# A nanobody against the helical face of a MafI family immunity protein

The site poses a problem of mixed chemistry. Its helices expose leucine, methionine, phenylalanine and valine beside glutamate and aspartate, so a binder has to cover hydrophobic surface without stranding charged groups away from water. The target is a MafI family immunity protein from Candidatus Saccharibacteria, possibly a single domain of it, and the binder is a 117-residue nanobody. All structures and effects here are predicted, and none rests on a binding measurement.

Target sequence: MSLTKAIQDYIDKSPYLTNIDVELATMFNDVGEWAVALEHICTILAANGCVLSSQEMAELESLIDKTKKIEYEDFDDAFLNAVKEVSNIHSSRTSV

Starting nanobody: EVQLVESGGGLVQTGGSLRLSCTASGSISIFIGMGWYRQVPGTQYELVAGIVSSGKIKYEDSVKGRFTISRDNAKNTLYLQMNSLKPEDTGMYYCAGYDRPTRLLSWGQGTQVTVSS

Structure prediction before any mutation:
Amino acid sequence: MSLTKAIQDYIDKSPYLTNIDVELATMFNDVGEWAVALEHICTILAANGCVLSSQEMAELESLIDKTKKIEYEDFDDAFLNAVKEVSNIHSSRTSV
Amino acid sequence: EVQLVESGGGLVQTGGSLRLSCTASGSISIFIGMGWYRQVPGTQYELVAGIVSSGKIKYEDSVKGRFTISRDNAKNTLYLQMNSLKPEDTGMYYCAGYDRPTRLLSWGQGTQVTVSS
């Protein structure tokens, strides 16, 4: 499955994104800006305090890992911070 | 803090054309992506067209072949050329830019496009 298809499937089945965010993430994904698409998804999930299921978090982590392997340069601080924010919310909720 | 101001909206008959402009208070090159969204009040926003810094473009299916997005970095302006307008193109059109350091969209105030049959 292509990275674009995998990211789009995640966007389409997420119950947490508004239509503006779906449109924006989809636009970046369609034009090959995968890191920016994931960055925006993570930003929205964190801003809304979304508690992902273990499966949803694992799928997101898999997409992040695949994107890192394709992009040879260091990720932007914005992307890394967005990912960290989601991970912190997930860890704090699942450890209880 | 780049501000975006749309202009060029108006009333036009079916089959007509309009050119929307979105002028920025600073450099639009700071945006990794820019685009035009539209909304009829009480409905969801719809991405009409987007352009990213690499130059790649995405159009919503119903506007392909009729609308053209472009940008002029020297004028700090984003454009939407709308041809063969239909009543279903009626709505408030917003210019937006994605500022990656803040991870936020900057939005303009909108410009009304009304297409009469």
């Amino acid at each position: 499955m292509s990275l674009t298809k995998a990211i789009q499937d995640y966007i389409d089945k997420s119950p947490y994104l508004t239509n503006i965010d779906v449109e924006l993430a989809t636009m970046f994904n369609d034009v090959g800006e995968w890191a920016v698409a994931l960055e925006h998804i993570c930003t929205i999930l964190a801003a809304n305090g979304c508690v992902l299921s273990s499966q949803e978090m694992a799928e997101l982590e898999s997409l992040i890992d695949k994107t890192k392997k394709i992009e040879y340069e260091d990720f932007d601080d914005a992307f890394l911070n967005a990912v960290k924010e989601v991970s912190n919310i997930h860890s704090s909720r699942t450890s209880v | 803090e780049v501000q975006l101001v749309e202009s060029g909206g108006g009333l036009v008959q079916t089959g007509g054309s309009l050119r929307l402009s979105c002028t920025a208070s600073g450099s639009i090159s700071i945006f990794i992506g820019m685009g035009w969204y539209r909304q009829v009040p009480g409905t969801q926003y719809e991405l009409v067209a987007g352009i990213v810094s690499s130059g790649k473009i995405k159009y919503e299916d119903s506007v392909k072949g009729r609308f053209t997005i472009s940008r002029d970095n020297a004028k700090n302006t984003l454009y939407l050329q709308m041809n063969s307008l239909k009543p279903e193109d009626t709505g408030m059109y917003y210019c937006a830019g994605y500022d990656r350091p803040t991870r936020l969209l900057s939005w303009g105030q909108g410009t009304q496009v009304t297409v009469s049959s």

Numbering is sequential along each chain and follows no antibody scheme. At the outset, the nanobody's framework lies against target N19, I20, E23 and M27. Its CDR1 and CDR2 loops meet the area around target F28, while CDR3 reaches from target L24 to E39 and T43. Each round mutates the template, the best design so far, and is compared with it. Mutations are always in the binder.

## The acidic edge and the hydrophobic patch

Round 1 makes R100->Y and R103->H in CDR3, and the variant underperforms in silico. In the template, R100 forms a salt bridge with target E39 and rests on V36, while R103 hydrogen-bonds to target T43. Y100 offers E39 only a neutral hydrogen bond, and H103 lies against target E39, H40, T43 and F79 without bonding to T43. Removing positive charge beside an acid is a plausible cost, though the two mutations cannot be separated.

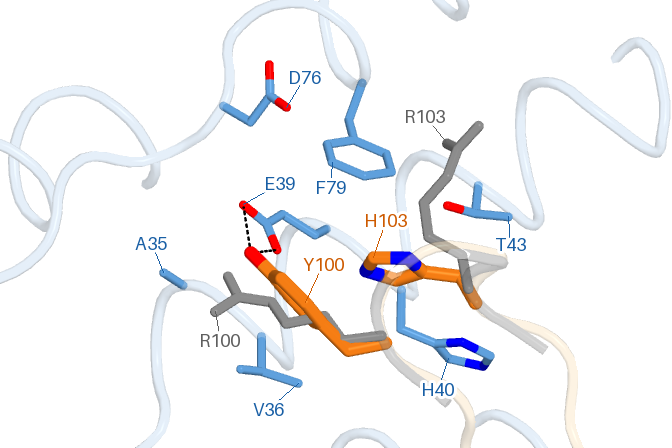
R100->Y and R103->H near target E39, H40 and T43, with old side chains in gray, new ones in orange and target residues in blue. Here and below, any dashes link polar atoms that lie close in one sampled model; the text counts only contacts that most of the models share.

Round 2 combines I32->P in CDR1 with G50->A and V52->I in CDR2. Predicted affinity decreases sharply. Binder I32 and V52 normally flank target F28, and G50 only grazes target M27. The variant has no reliable docked structure, so its contacts are unknown. Proline may distort the loop, or the added methyl groups may crowd the surface.

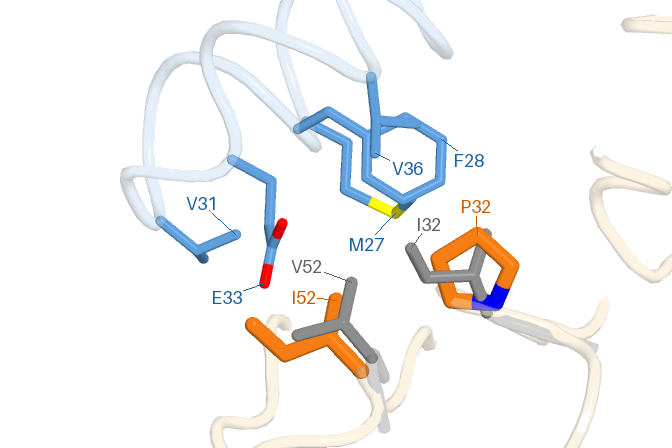
I32->P and V52->I beside target M27, F28, V31 and V36.

With I32->L, V52->I and K56->R in round 3, the modelled interaction gets weaker. L32 keeps its hold on target F28 and V36, and R56 in CDR2 adds a hydrogen bond to the backbone of target V31. I52, however, trades target M27 for E33. Putting a hydrocarbon against an acid may be a poor exchange, and the extra hydrogen bond does not rescue the set.

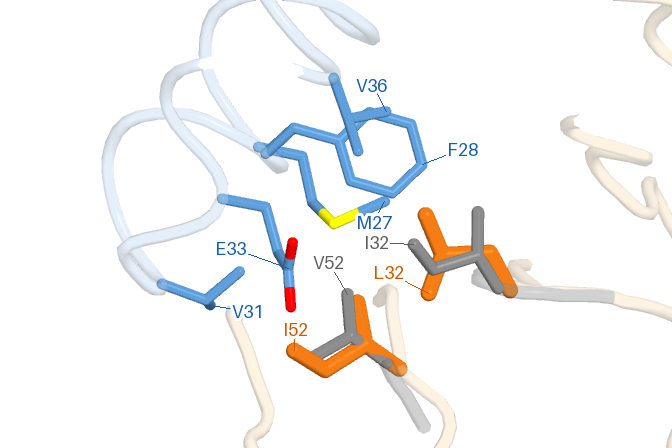
I32->L and V52->I with target M27, F28, V31, E33 and V36.

Round 4 brings G33->S in CDR1, K58->R in CDR2 and R103->I in CDR3, and is predicted to bind more weakly. S33 settles on target F28, and R58 preserves the lysine's salt bridge with target D30. I103 gives up the arginine's contacts and merely brushes target H40, while binder Y98 loses its hydrogen bond to target E39. These CDR3 losses may outweigh a new salt bridge from binder R100 to target D76.

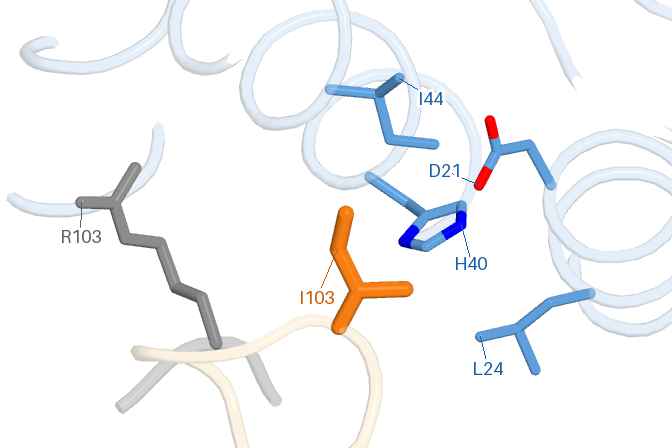
R103->I near target L24, H40 and I44, with the old binder superimposed on the new pose.

## CDR3 and its neighbours around target E39 and F28

Round 5 tests R100->H alone, and the predicted effect is negative. Histidine is shorter than arginine and mostly neutral, and it hardly reaches target E39, so the salt bridge disappears along with the contact on target V36. Binder Y98 also shifts its hydrogen bond from target E39 to H40. This single mutation suggests that reach and positive charge both matter at position 100.

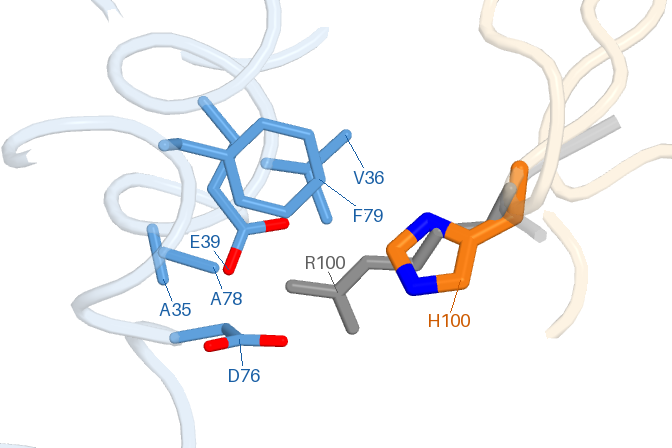
R100->H near target V36, E39 and D76.

The pair R100->L and R103->W, in round 6, underperforms badly in silico. Both arginines had contacted target E39, and neither replacement can balance its charge. That mismatch is a reasonable suspect, but no dependable pose emerges to support it.

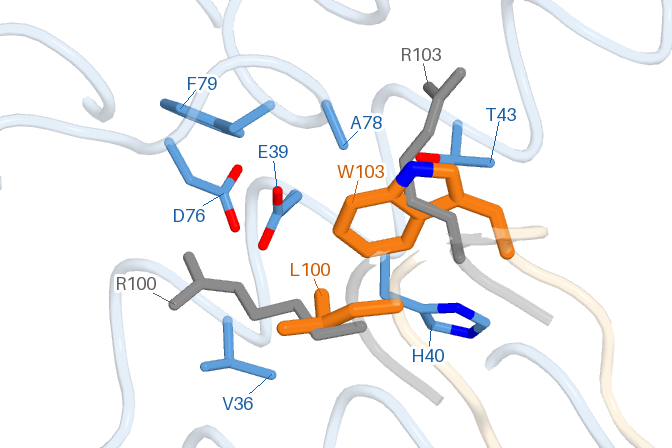
R100->L and R103->W beside target V36, E39, T43 and F79.

In round 7, I32->V, Y98->F and R103->F together decrease predicted affinity. V32 still touches target F28 and V36. Binder Y98 had spanned target L24, F28, V36 and H40 while hydrogen-bonding to E39; F98 lacks the hydroxyl and lies on L24 and M27 instead. F103 covers target V36, E39 and H40 but cannot bond to T43. The hydroxyl may help position the ring at 98, although this round does not isolate it.

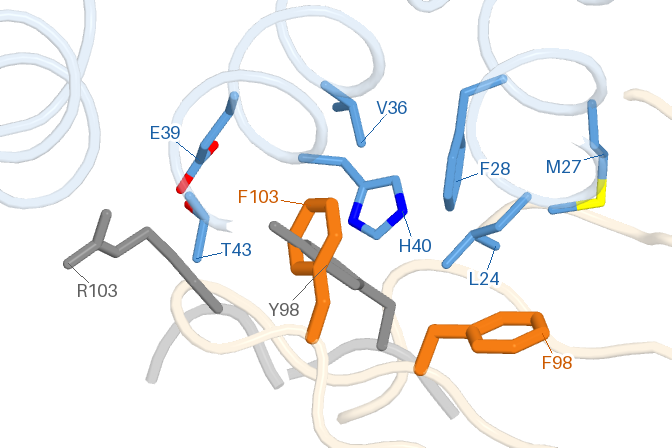
Y98->F and R103->F among target L24, M27, F28, E39 and H40.

Round 8 introduces G33->F and V52->Y, and the modelled interaction gets much weaker. Binder G33 sat just within reach of target F28, and V52 fitted against target M27, F28 and V31. Aromatic rings may be too bulky for this space, though the complex is too uncertain to show a clash.

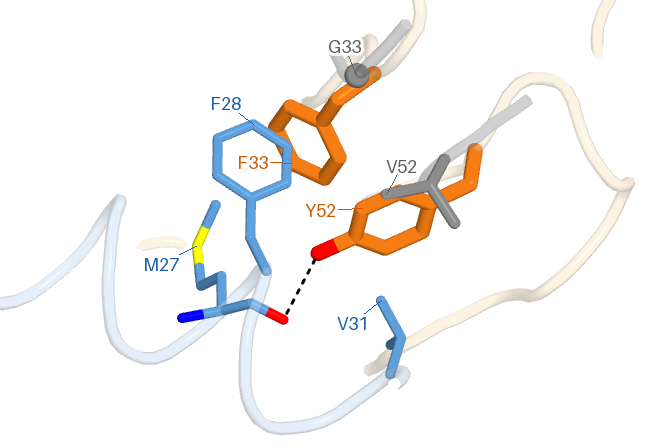
G33->F and V52->Y next to target M27, F28 and V31.

Round 9 joins G33->F to the CDR3 mutations R103->Y and L105->S. The predicted effect is strongly negative. Besides adding bulk near target F28, the set removes the arginine beside target T43 and replaces the leucine covering target L24 with a small polar residue. Again no trustworthy pose is found, and any of these could be responsible.

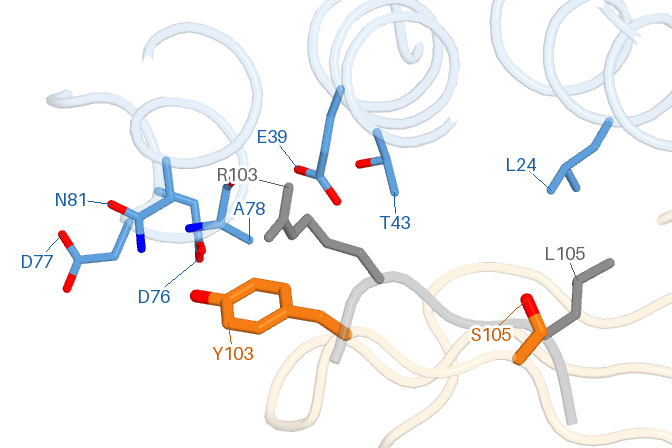
R103->Y and L105->S near target L24, E39 and T43, with the variant superimposed on the earlier design's pose.

Round 10 changes only P101->S in CDR3, and predicted affinity increases. Neither residue makes lasting contact with the target, so direct contacts do not explain the gain. Serine allows more backbone freedom than proline, which might help the neighbouring arginines settle. S101 enters the template, in which binder R103 now forms a salt bridge with target D76.

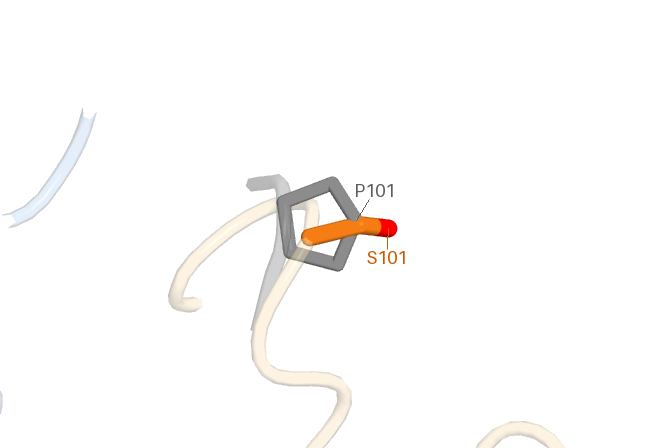
P101->S, with no target residue close enough to be drawn.

## The CDR2 flank and the CDR3 loop

Round 11 pairs K56->L with R100->I and is predicted to bind far more weakly. Binder K56 had leaned on target V31, and R100 had paired with target E39. Both positive charges become hydrocarbon, and no convincing complex results. The outcome agrees with the earlier evidence for arginine at 100, but L56 may contribute.

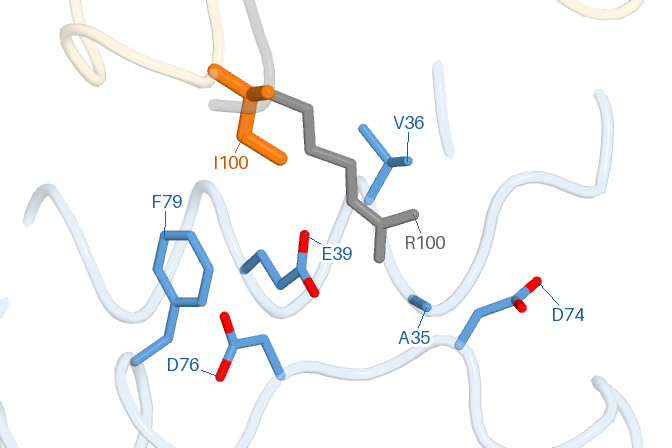
R100->I near target V36, E39, D74 and D76.

Round 12 makes K58->Y and R103->V, and the variant outperforms the template in silico. Y58 still covers target M27 and D30, without the salt bridge. V103 gives up the pairing with target D76 and nestles against T43 and F79. Elsewhere, framework Y37 gains packing on target I20 and a hydrogen bond to its backbone, and binder Y98 bonds to target H40. Better packing may repay the lost salt bridges, since solvent-exposed ion pairs often contribute little. Both mutations are carried forward, with their separate shares unknown.

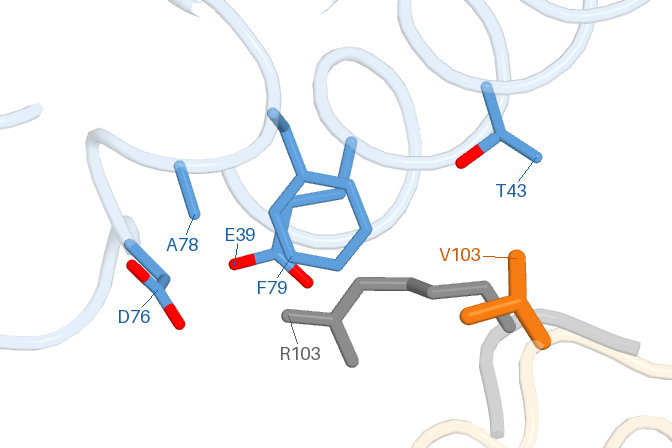
R103->V beside target E39, T43, D76 and F79.

With K56->W and Y58->R in round 13, predicted affinity decreases steeply. A large ring replaces the lysine beside target V31, and the tyrosine over target M27 and D30 is lost. Arginine could in principle pair with D30, but the placement of this variant is too doubtful to tell which mutation causes trouble.

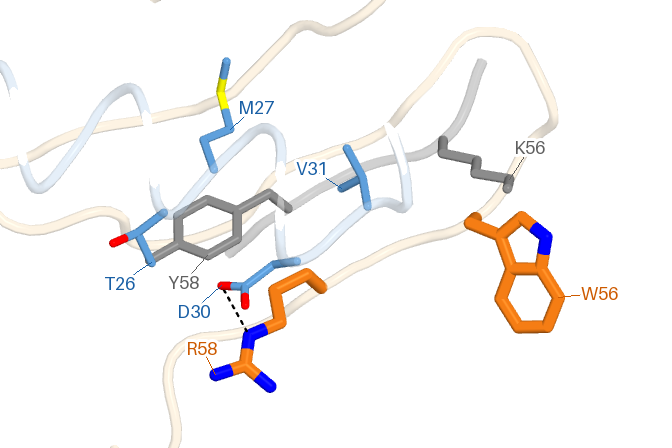
K56->W and Y58->R near target M27, D30 and V31.

Round 14 applies Y98->T and R100->H, with a large negative predicted effect. T98 retains target L24 and F28 but no longer reaches V36 or H40. H100 hydrogen-bonds to target E39, where arginine had salt bridges to both E39 and D74. Shortening both side chains probably weakens the centre of CDR3 by more than a new salt bridge from binder K56 to target E33 can offset.

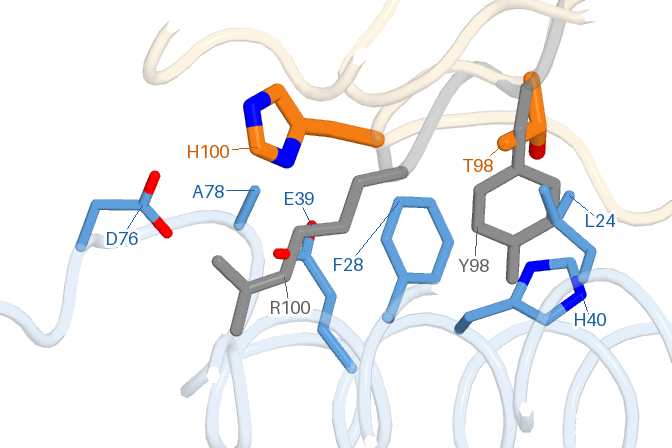
Y98->T and R100->H near target L24, F28, E39 and H40, with the old binder overlaid on the new pose.

After V103->I and L105->A in round 15, the modelled interaction is much weaker. I103 keeps target T43 but exchanges F79 for A47. A105 no longer holds target L24, and binder Y98 loses its hydrogen bond to target H40. Uncovering a hydrophobic residue is a likely cost, though the shift at 103 may add to it.

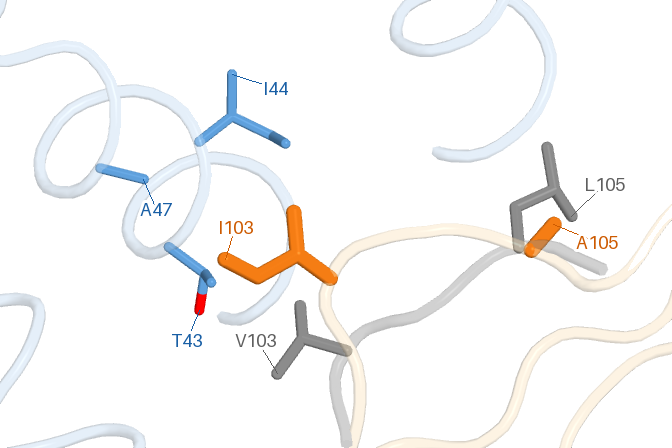
V103->I and L105->A near target T43, I44 and A47, with the old binder overlaid on the new pose.

## CDR1 and CDR2 around target V31 and E33

Round 16 isolates I32->L, which underperforms in silico. Leucine has the same size as isoleucine but branches farther from the backbone, and here it keeps target V36 while losing F28. Binder Y98 also loses its bond to target H40, and binder R100 its salt bridge to target D74. In this template, a small change of shape seems to disturb the adjacent loop.

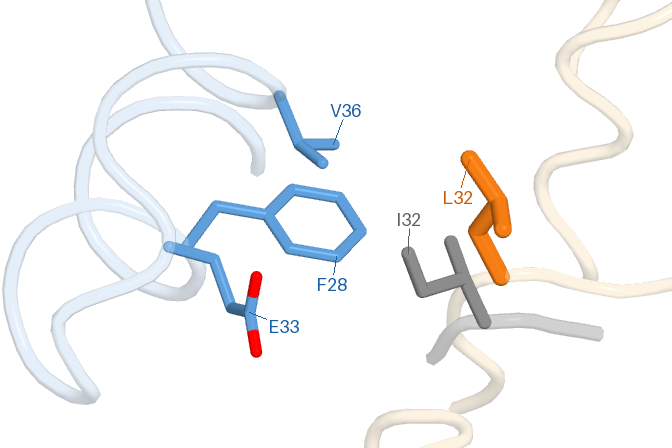
I32->L with target F28, E33 and V36.

Round 17 combines M34->I in CDR1 with S54->T in CDR2 and is predicted to bind more weakly. Position 34 has no stable target contact either way. T54 hydrogen-bonds to target E33, which serine only skimmed, and binder K56 pairs with the same acid. Meanwhile binder Y37 loses its bond to target I20, and binder V52 slips off target V31. The gains at the edge may come at the expense of the overall fit.

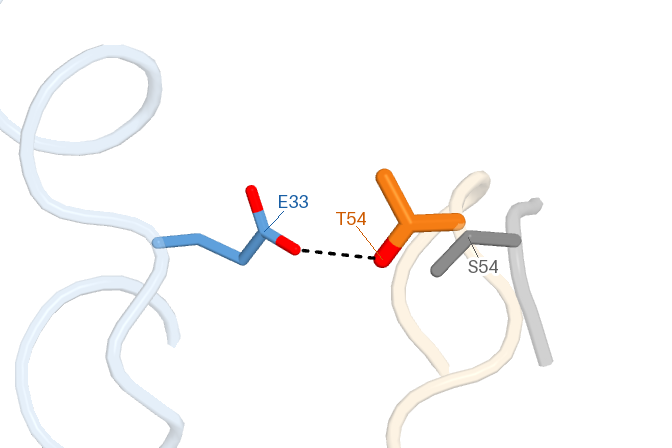
S54->T beside target E33, with the old binder superimposed on the new pose.

Round 18 makes I32->L, K56->G and V103->R, and the predicted effect is positive. L32 now rests on target F28 and leaves V36, while G56 has only a glancing contact with target V31. R103 forms a salt bridge with target E39 and keeps F79 covered, and binder S54 gains a hydrogen bond to target E33. Because L32 alone was unfavourable, the gain presumably comes from the other mutations or from the combination. All three are carried forward.

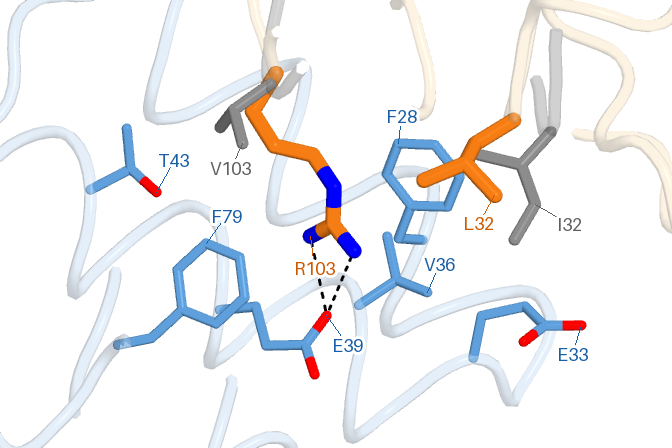
I32->L and V103->R with target F28, V36, E39 and F79.

## The whole interface

The round 18 design is the best overall. It has a confidently modelled interface and is predicted to bind far more tightly than the start. It differs by I32->L, K56->G, K58->Y and P101->S, with position 103 back at arginine.

Final nanobody: EVQLVESGGGLVQTGGSLRLSCTASGSISIFLGMGWYRQVPGTQYELVAGIVSSGGIYYEDSVKGRFTISRDNAKNTLYLQMNSLKPEDTGMYYCAGYDRSTRLLSWGQGTQVTVSS

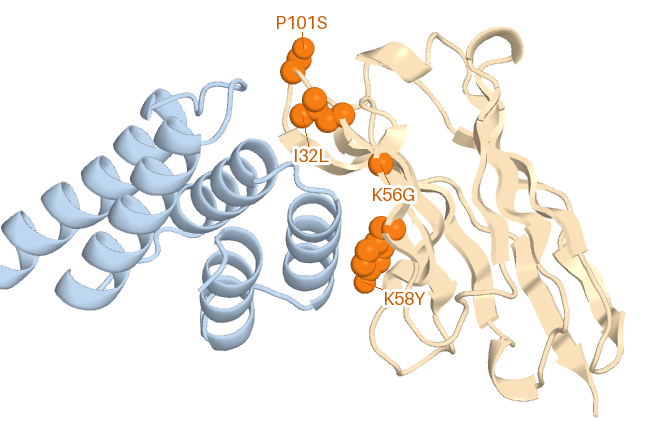
The final complex, with the target in pale blue, the binder in pale orange and side chains that differ from the start as orange spheres.

The predictions favor a binder that covers the target's hydrophobic strip and meets its acids at the edges. Framework Y37, Q44, Y45, L47 and W107 hold the end around target N19, I20 and E23; these positions were never varied. Binder Y98 and L105 cover target L24, with the tyrosine also spanning target F28 and bonding to H40. Medium-sized aliphatic residues at binder 32 and 52 suit target F28, and tyrosine at 58 suits target M27 and D30.

On the polar side, binder S54 serves target E33. The predictions favor keeping R100, since every variant replacing it underperforms, although it is not among the main final contacts. Position 103 accepts arginine or valine, depending on its surroundings, and serine is preferred to proline at 101.

The modelled results argue against shrinking binder 98 or 105, placing aromatic rings at 33, 52 or 103, and putting large hydrophobic residues at 56, though all of this evidence comes from combined mutations. An extra hydrogen bond or salt bridge is a poor reason to accept a mutation that loosens the central packing.